Nanobody designs against Devosia FlaF

The target is FlaF, a regulator of flagellar biosynthesis from Devosia, and the sequence used here may cover only one domain of the protein. The site is a helical surface formed by two stretches of the chain, roughly Ala52 to Glu67 and Ala79 to Gly97, where hydrophobic side chains lie among polar ones.

Target sequence: MLLVKAAMGIQRVRDQWPVSFGELRVALTFNRKLWTVFMGSSVRDDNTLPAAVRQNVANLGIFILNETREILLEPTAPAKLDVLININRQLAAGLRGS

The binder is a nanobody of 121 residues. Both chains are numbered sequentially, so the positions do not follow an antibody numbering scheme.

Starting binder: QVQLVESGGGLVQAGGSLRLSCTASGYLSIFKNLAWYRQAPGKERELVAAISIGRSTNYADSVKGRFTISRDNTKNTVSLQMDSLKPEDTAVYYCNAERFLLRPGEETEFWGQGTQVTVSS

Folding the sequences together gives this model.
Amino acid sequence: MLLVKAAMGIQRVRDQWPVSFGELRVALTFNRKLWTVFMGSSVRDDNTLPAAVRQNVANLGIFILNETREILLEPTAPAKLDVLININRQLAAGLRGS
Amino acid sequence: QVQLVESGGGLVQAGGSLRLSCTASGYLSIFKNLAWYRQAPGKERELVAAISIGRSTNYADSVKGRFTISRDNTKNTVSLQMDSLKPEDTAVYYCNAERFLLRPGEETEFWGQGTQVTVSS
């Protein structure tokens, strides 16, 4: 649910481009905070996902955080938002199937 | 459905350069690893270069300093810049993509059909 909500927020920014920096920052910050939680959760012993999936989530989280920083530093390439949207949607679909 | 299409191969003289490109269709780029492999006649397929989503790279010893792998996640593209080519670089070059395993049982590895690189002396 929250992964899809974050993706929808970024999708609205993508669809309405160009947007204010504030609108971009709000959508990306929501997603960044969500992924910070997922990265923390992925290393806990009580996580029921397979170890390989947990490592993949952690590695994806690192990419999300770094890419978000780069987008906010130079917000000129809205296509980069598609990558973040897609990652969220694919992870959400994967979690529902596991 | 992921399909990988290579381009940029061809005939080049020793010392020359080529740039290979591979584009993934039908899917935006969230590949864990992208790579180029090559297979010369009578030899086993070998890794040439790999690049992670975080852009960490790995190269075969035989191409270090001459080849450069790069990726563009917004275009679903991985490229291999090949400089200082040698006749022993002659091979079919294959694009390889590995996506994250997010659901057990999903296919995670994909291959292109290959592009011929021929380096004449």
């Amino acid at each position: 649910m929250l992964l899809v909500k974050a993706a929808m927020g970024i999708q609205r920014v993508r669809d309405q481009w160009p947007v204010s920096f504030g609108e971009l920052r709000v959508a990306l910050t929501f997603n960044r905070k969500l992924w910070t939680v997922f990265m923390g959760s992925s290393v806990r012993d009580d996580n029921t996902l397979p170890a390989a999936v947990r490592q993949n989530v952690a590695n994806l989280g690192i990419f999300i955080l770094n890419e978000t920083r780069e987008i906010l530093l130079e917000p000129t390439a809205p296509a980069k938002l598609d990558v973040l949207i897609n990652i969220n949607r694919q992870l959400a679909a994967g979690l529902r199937g596991s | 459905q992921v399909q990988l299409v290579e381009s940029g191969g061809g005939l080049v003289q020793a010392g020359g350069s080529l740039r290979l490109s591979c584009t993934a269709s039908g899917y935006l780029s969230i590949f864990k690893n992208l790579a180029w492999y090559r297979q010369a006649p009578g030899k086993e397929r070998e890794l040439v270069a790999a690049i992670s989503i975080g852009r960490s790279t790995n190269y075969a010893d035989s191409v270090k300093g001459r080849f450069t792998i790069s990726r563009d996640n917004t275009k679903n593209t991985v490229s291999l810049q090949m400089d200082s080519l040698k006749p022993e670089d002659t091979a079919v070059y294959y694009c390889n993509a590995e996506r994250f395993l997010l659901r057990p049982g999903e296919e995670t590895e994909f291959w292109g059909q290959g592009t011929q690189v021929t380096v004449s002396s």

Every structure and every effect on binding described here is a computed prediction, with no measurement behind it.

In the starting complex, the binder's CDR1 loop lies along the target's Asn86, Ile87 and Gln90, using Tyr27, Leu28 and Ile30. Ile53 of CDR2 rests on the target's Phe63, and framework residue Thr74 meets the target's Ala79 and Lys80. CDR3, from Phe100 to Arg103, runs from the target's Asn56 and Leu60 across to its Gln90, Leu91, Ala93 and Gly94. All replacements are in the binder. Each design is built on and compared with the working design, the best so far, which is initially the starting binder.

The first design carries Ser29Ala and Leu102Ile. Predicted outcome: about the same affinity. In CDR1, Ser29 has no steady contact, and alanine only grazes the target's Asn86 and Gln90. In CDR3, isoleucine keeps leucine's contact with the target's Leu91 and trades Gln90 for Gly94. The two side chains are equal in size and similarly hydrophobic, so they probably offer this surface much the same thing. Neither replacement is kept.

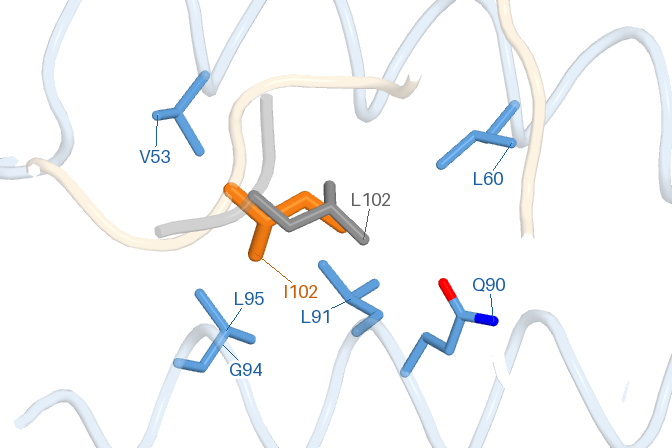
Leu102Ile near the target's Gln90, Leu91 and Gly94, with the old side chain gray, the new one orange and the target's residues blue. Dashes in these pictures mark polar contacts in a single prediction; the text counts only contacts that most of the models share.

The next design pairs Ser29Asn with Leu102Trp. All told, it is predicted to bind more strongly. Asn29 merely brushes the target's Asn86 and Gln90. Where Leu102 touches the target's Gln90 and Leu91, tryptophan spreads over Val53, Asn56, Leu60, Leu91 and Gly94, bridging both helical stretches. Its broad ring suits such a largely hydrophobic patch, and the absence of a side chain on Gly94 may leave it room. The binder's Asn73 also gains a contact with the target's Val83. Tryptophan is the likelier source of the gain, though this pair cannot separate the two. Both replacements enter the working design.

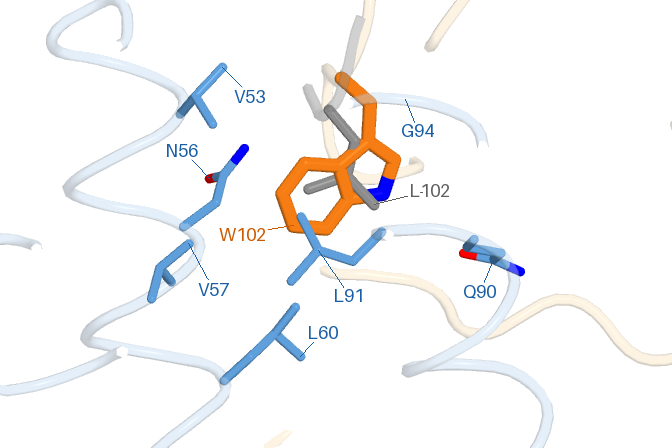
Leu102Trp among the target's Val53, Asn56, Leu60, Leu91 and Gly94.

In the design with Asn29Asp and Phe100Leu, the modelled bond with the target is far weaker than in the working design. No reliable placement of the binder emerges, so there are no new contacts to read. Leucine removes the flat ring that lies on the target's Asn56 and Leu60, while aspartate introduces a negative charge near the target's Asn86 and Gln90. Either could contribute, and both are dropped.

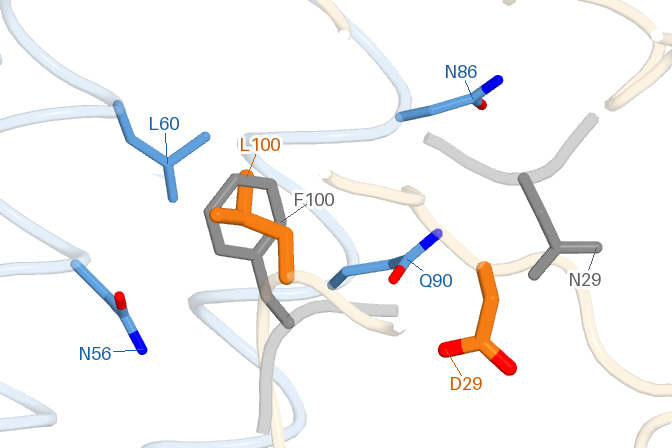
Phe100Leu and Asn29Asp with the target's Asn56, Leu60, Asn86 and Gln90.

Next come Leu28Lys and Phe100Tyr. Predicted outcome: a gain of affinity. Tyrosine keeps phenylalanine's packing on the target's Asn56 and Leu60, and adds both packing and a hydrogen bond with Asn59. A ring with a polar tip is a natural match for a leucine bordered by asparagines. Position 28, whose backbone is hydrogen-bonded to the target's Asn86 in the working design, only skims that residue as lysine, and the binder's Asn73 loses the target's Val83. The contacts point toward tyrosine, although its share is not isolated. Both replacements are carried forward.

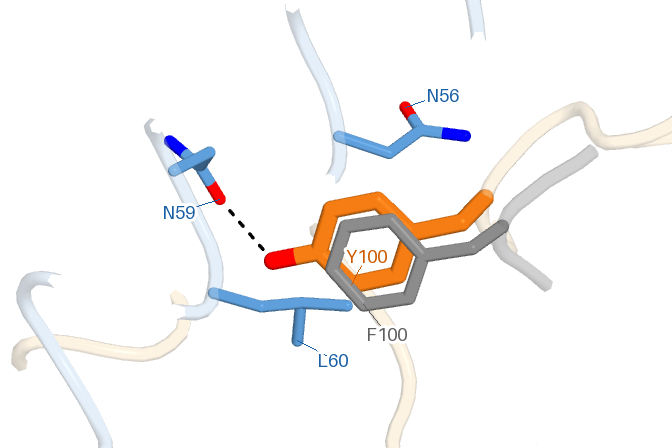
Phe100Tyr beside the target's Asn56, Asn59 and Leu60.

Another design has Tyr100Leu alone. All told, this variant is expected to bind far more weakly. Leucine packs on the target's Asn56 and forms a backbone hydrogen bond to it, but tyrosine's contacts with Asn59 and Leu60 are gone. The binder also shifts. Its Ile30 and Ile53 leave the target's Phe63, and its Thr74 leaves Ala79. New contacts, from the binder's Ile30 to Gln90 and from its Lys32 to Asn56, including a hydrogen bond, do not compensate. The ring at 100 appears to help seat the whole binder, and tyrosine stays.

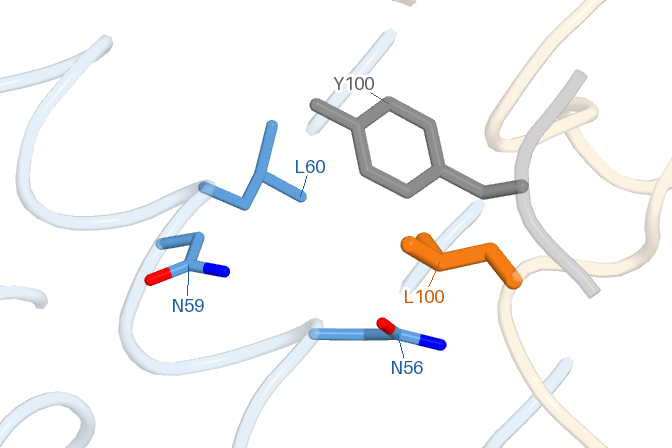
Tyr100Leu beside the target's Asn56, Asn59 and Leu60.

With Tyr27Leu and Tyr100Leu together, the predicted bond is far weaker than in the working design. The binder finds no dependable position. Tyr27 has only a glancing contact with the target's Gln90 to lose, and Tyr100Leu is already very costly alone, so little can be concluded about position 27. Both tyrosines remain.

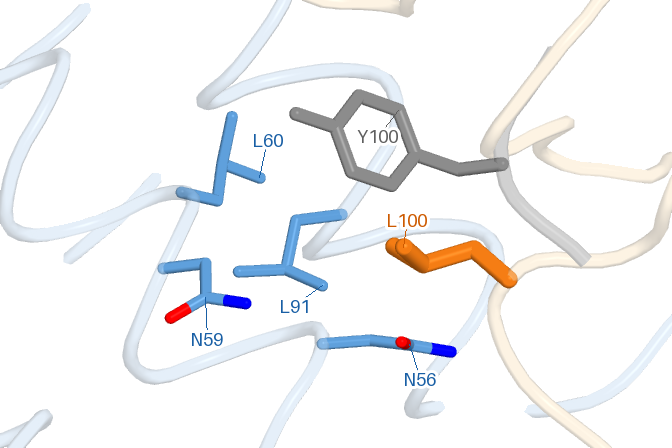
Tyr100Leu with the target's Asn56, Asn59, Leu60 and Leu91.

The following design makes the replacement Tyr100Gly. Predicted outcome: a large loss of affinity. No convincing complex forms in the model. Glycine leaves no side chain to cover the target's Leu60 or hydrogen-bond to its Asn59, and it may also make CDR3 more flexible. The working design is unchanged.

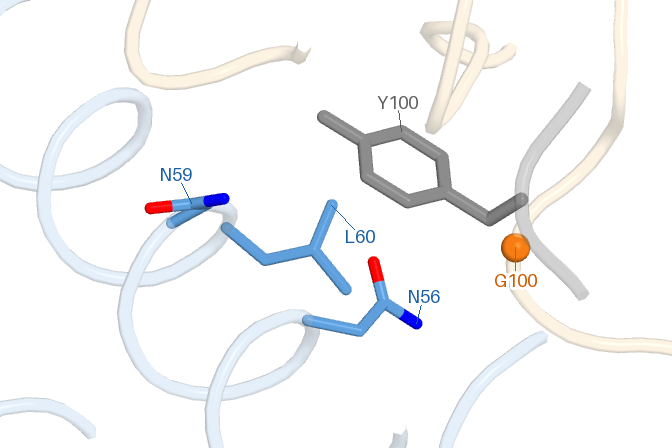
Tyr100Gly near the target's Asn56, Asn59 and Leu60.

Further along CDR3 is the replacement Arg103Lys. All told, this design is computed to bind about as well as the working design. Arginine by now only grazes Gly97 and Ser98 at the target's C-terminal end, and lysine rests on Gly97. Both are long and positively charged, and at the edge of the interface the difference seems to matter little. Arginine is retained.

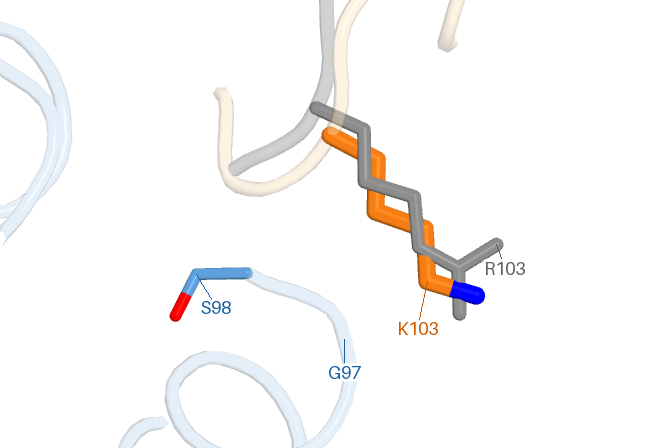
Arg103Lys next to the target's Gly97 and Ser98.

In the Tyr100Ser design, the expected bond with the target is far weaker than in the working design. The binder's placement is too uncertain to interpret. Serine has a hydroxyl, as tyrosine does, but holds it close to the backbone. It presumably can neither reach the target's Asn59 in the same way nor cover Leu60. The replacement is discarded.

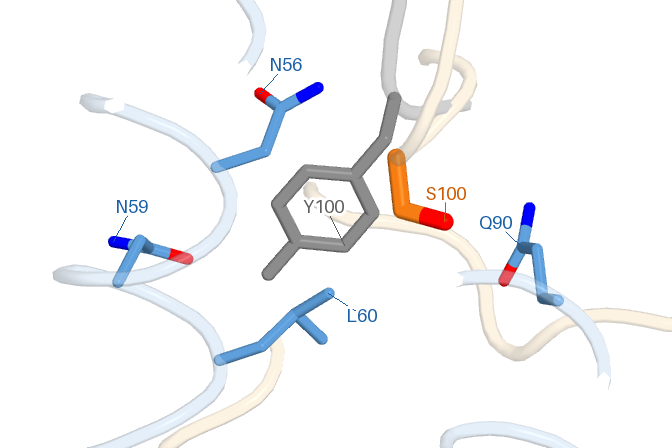
Tyr100Ser laid onto the earlier design's pose, with the target's Asn56, Asn59, Leu60 and Gln90.

The next replacement is Trp102Leu, which restores the starting residue. Predicted outcome: a large drop in affinity. The model settles on no clear arrangement. Leucine is probably too small to span the target's Val53, Asn56, Leu60, Gln90 and Leu91 as tryptophan does. This single change shows that the working design depends on Trp102, and it supports the earlier reading of Leu102Trp. The contacts do not explain why leucine allows a defined complex in the starting binder but not here. Tryptophan stays.

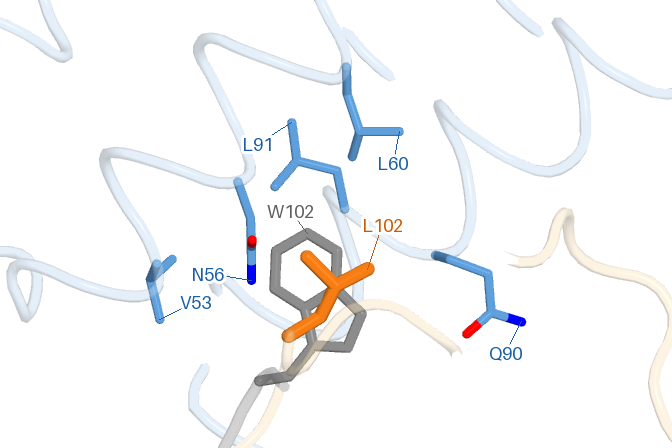
Trp102Leu among the target's Val53, Asn56, Leu60, Gln90 and Leu91.

One design combines Ile30Val and Arg103Leu. All told, it is predicted to bind more weakly. Ile30 touches both Phe63 and Ile87 of the target, whereas valine, shorter by a carbon, touches only Ile87. Leu103 rests on the target's Gly97, much as lysine does, but without the positive charge. The lost hydrophobic contact with Phe63 is a plausible cause, although the change at 103 cannot be excluded. Neither is kept.

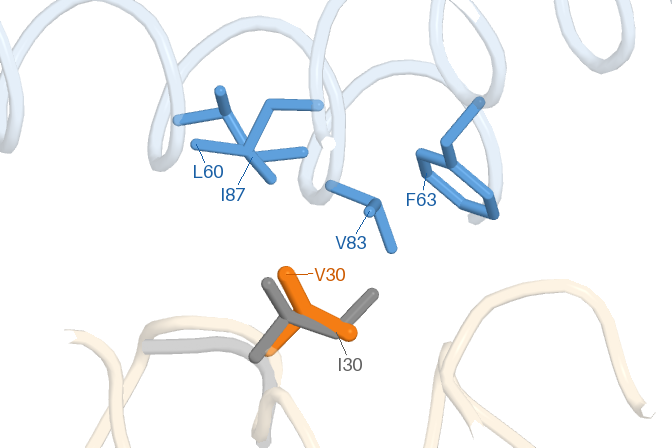
Ile30Val with the target's Leu60, Phe63, Val83 and Ile87.

In the design with Gly54Asn, in CDR2, the computed bond is stronger than in the working design. Glycine has no steady contact, while asparagine packs on the target's Phe63, joining the binder's Ile30 and Ile53. A flat amide can lie against an aromatic ring while remaining compatible with water, which may suit this edge of the interface. The binder's Thr74 also picks up the target's Val83. As the only change, Gly54Asn accounts for the gain, and it joins the working design.

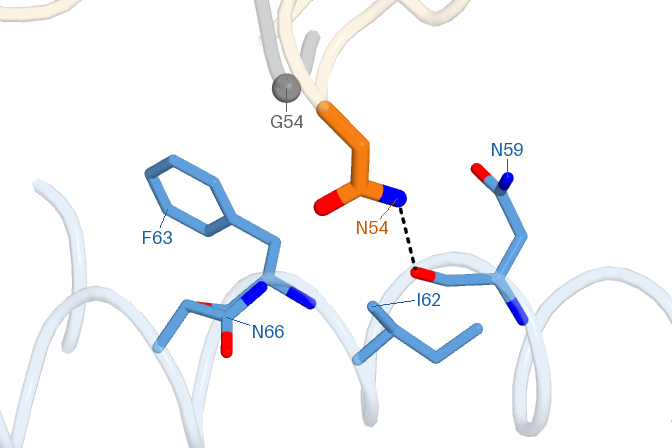
Gly54Asn near the target's Asn59, Ile62, Phe63 and Asn66.

Ile53Tyr and Leu101Tyr make up the next design. Predicted outcome: a large loss of affinity. No trustworthy complex is obtained. In the working design, Ile53 sits on the target's Phe63, and the backbone of Leu101 hydrogen-bonds to the target's Asn56. Tyrosine has the same backbone groups, so its bulk may instead crowd Phe63 or disturb the shape of CDR3. The two effects cannot be told apart, and both replacements are set aside.

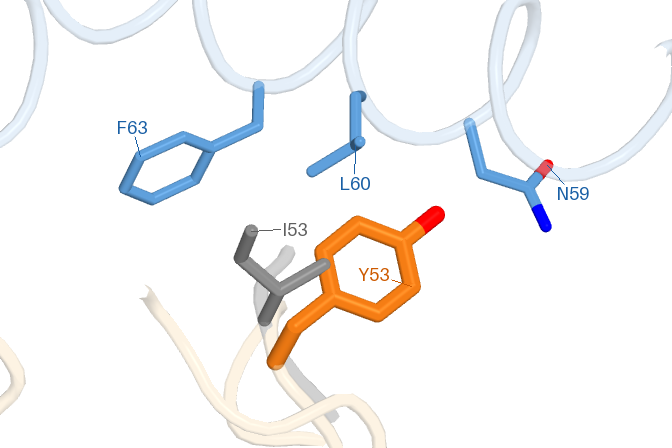
Ile53Tyr near the target's Asn59, Leu60 and Phe63.

Another pair is Asn58Lys in CDR2 and Glu109Asp in CDR3. All told, this design is expected to bind much as the working design does. Neither position contacts the target steadily, before or after. That probably explains why an added positive charge and a shortened acidic side chain make so little difference. Neither is adopted.

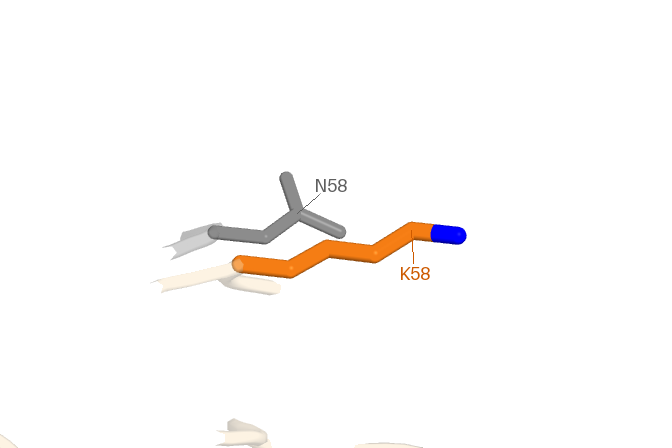
Asn58Lys, with no target residue close enough to be drawn.

With Tyr100Phe and Trp102Leu, both returns to starting residues, the modelled bond is far weaker than in the working design. Phenylalanine still packs on the target's Asn56, Asn59 and Leu60, but lacks the hydroxyl for the hydrogen bond to Asn59. Leucine keeps only the target's Gln90, giving up Val53, Asn56, Leu60, Leu91 and Gly94. A new contact between the binder's Arg103 and the target's Ser98 does not make up for this. Since Trp102Leu alone causes a large predicted loss, the value of the hydroxyl remains unresolved. Neither replacement is kept.

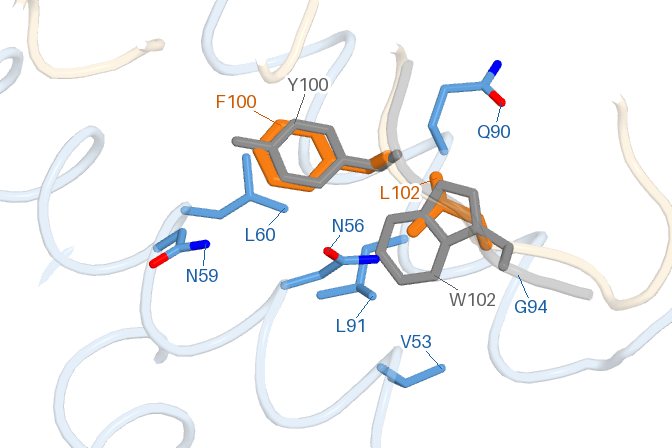
Trp102Leu and Tyr100Phe with the target's Val53, Asn56, Asn59, Leu60, Gln90, Leu91 and Gly94.

A further design carries Ile30Leu and Tyr100His. Predicted outcome: much lower affinity. The binder has no well-defined position on the target. Histidine is aromatic, but smaller and more polar than tyrosine, so it may cover the target's Leu60 poorly and fall short of Asn59. Leucine branches differently from isoleucine and may fit less well against the target's Phe63 and Ile87. The loss cannot be assigned to either alone, and both are dropped.

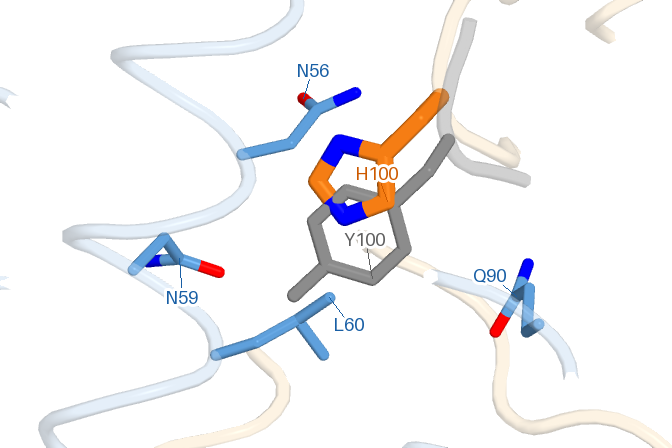
Tyr100His laid onto the earlier design's pose, with the target's Asn56, Asn59, Leu60 and Gln90.

The best design overall is the working design reached with Gly54Asn, which differs from the start by Leu28Lys, Ser29Asn, Gly54Asn, Phe100Tyr and Leu102Trp. It is predicted to bind far more strongly than the starting binder, though confidence in its modelled interface is only moderate.

Final binder: QVQLVESGGGLVQAGGSLRLSCTASGYKNIFKNLAWYRQAPGKERELVAAISINRSTNYADSVKGRFTISRDNTKNTVSLQMDSLKPEDTAVYYCNAERYLWRPGEETEFWGQGTQVTVSS

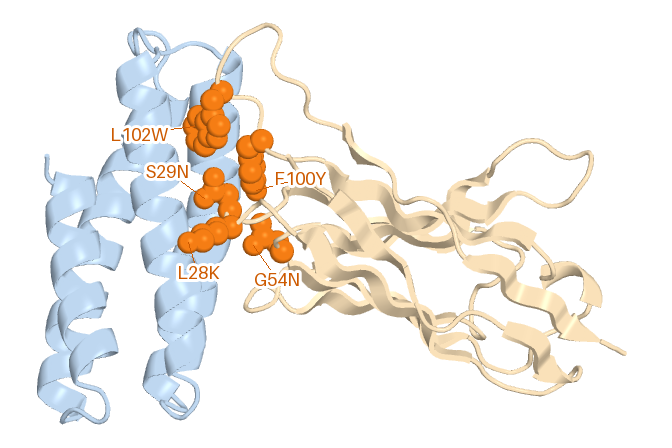
The whole final complex, with the target pale blue, the binder pale orange and the side chains that differ from the start as orange spheres.

The predictions favor a binder anchored by two aromatic residues in CDR3. Position 102 suits tryptophan, broad enough to reach from the target's Val53, Asn56 and Leu60 to its Leu91 and Gly94. Position 100 suits tyrosine, which covers the target's Leu60 and hydrogen-bonds to Asn59, with phenylalanine also able to supply the packing. Between them, the backbone of the binder's Leu101 holds the target's Asn56.

Around the target's Phe63, the predictions favor keeping isoleucine at binder positions 30 and 53 and placing asparagine at 54. The binder's Asn29 on the target's Gln90, and its Asn73 and Thr74 on the patch formed by Ala79, Lys80 and Val83, round out the interface. Position 103 accepts arginine or lysine, and the changes tried at 58 and 109 have little predicted effect. The clearest things to avoid are leucine, serine or glycine at 100 and a return to leucine at 102. Histidine at 100, aspartate at 29, valine or leucine at 30, and tyrosine at 53 or 101 also merit caution, though each appears only alongside another replacement.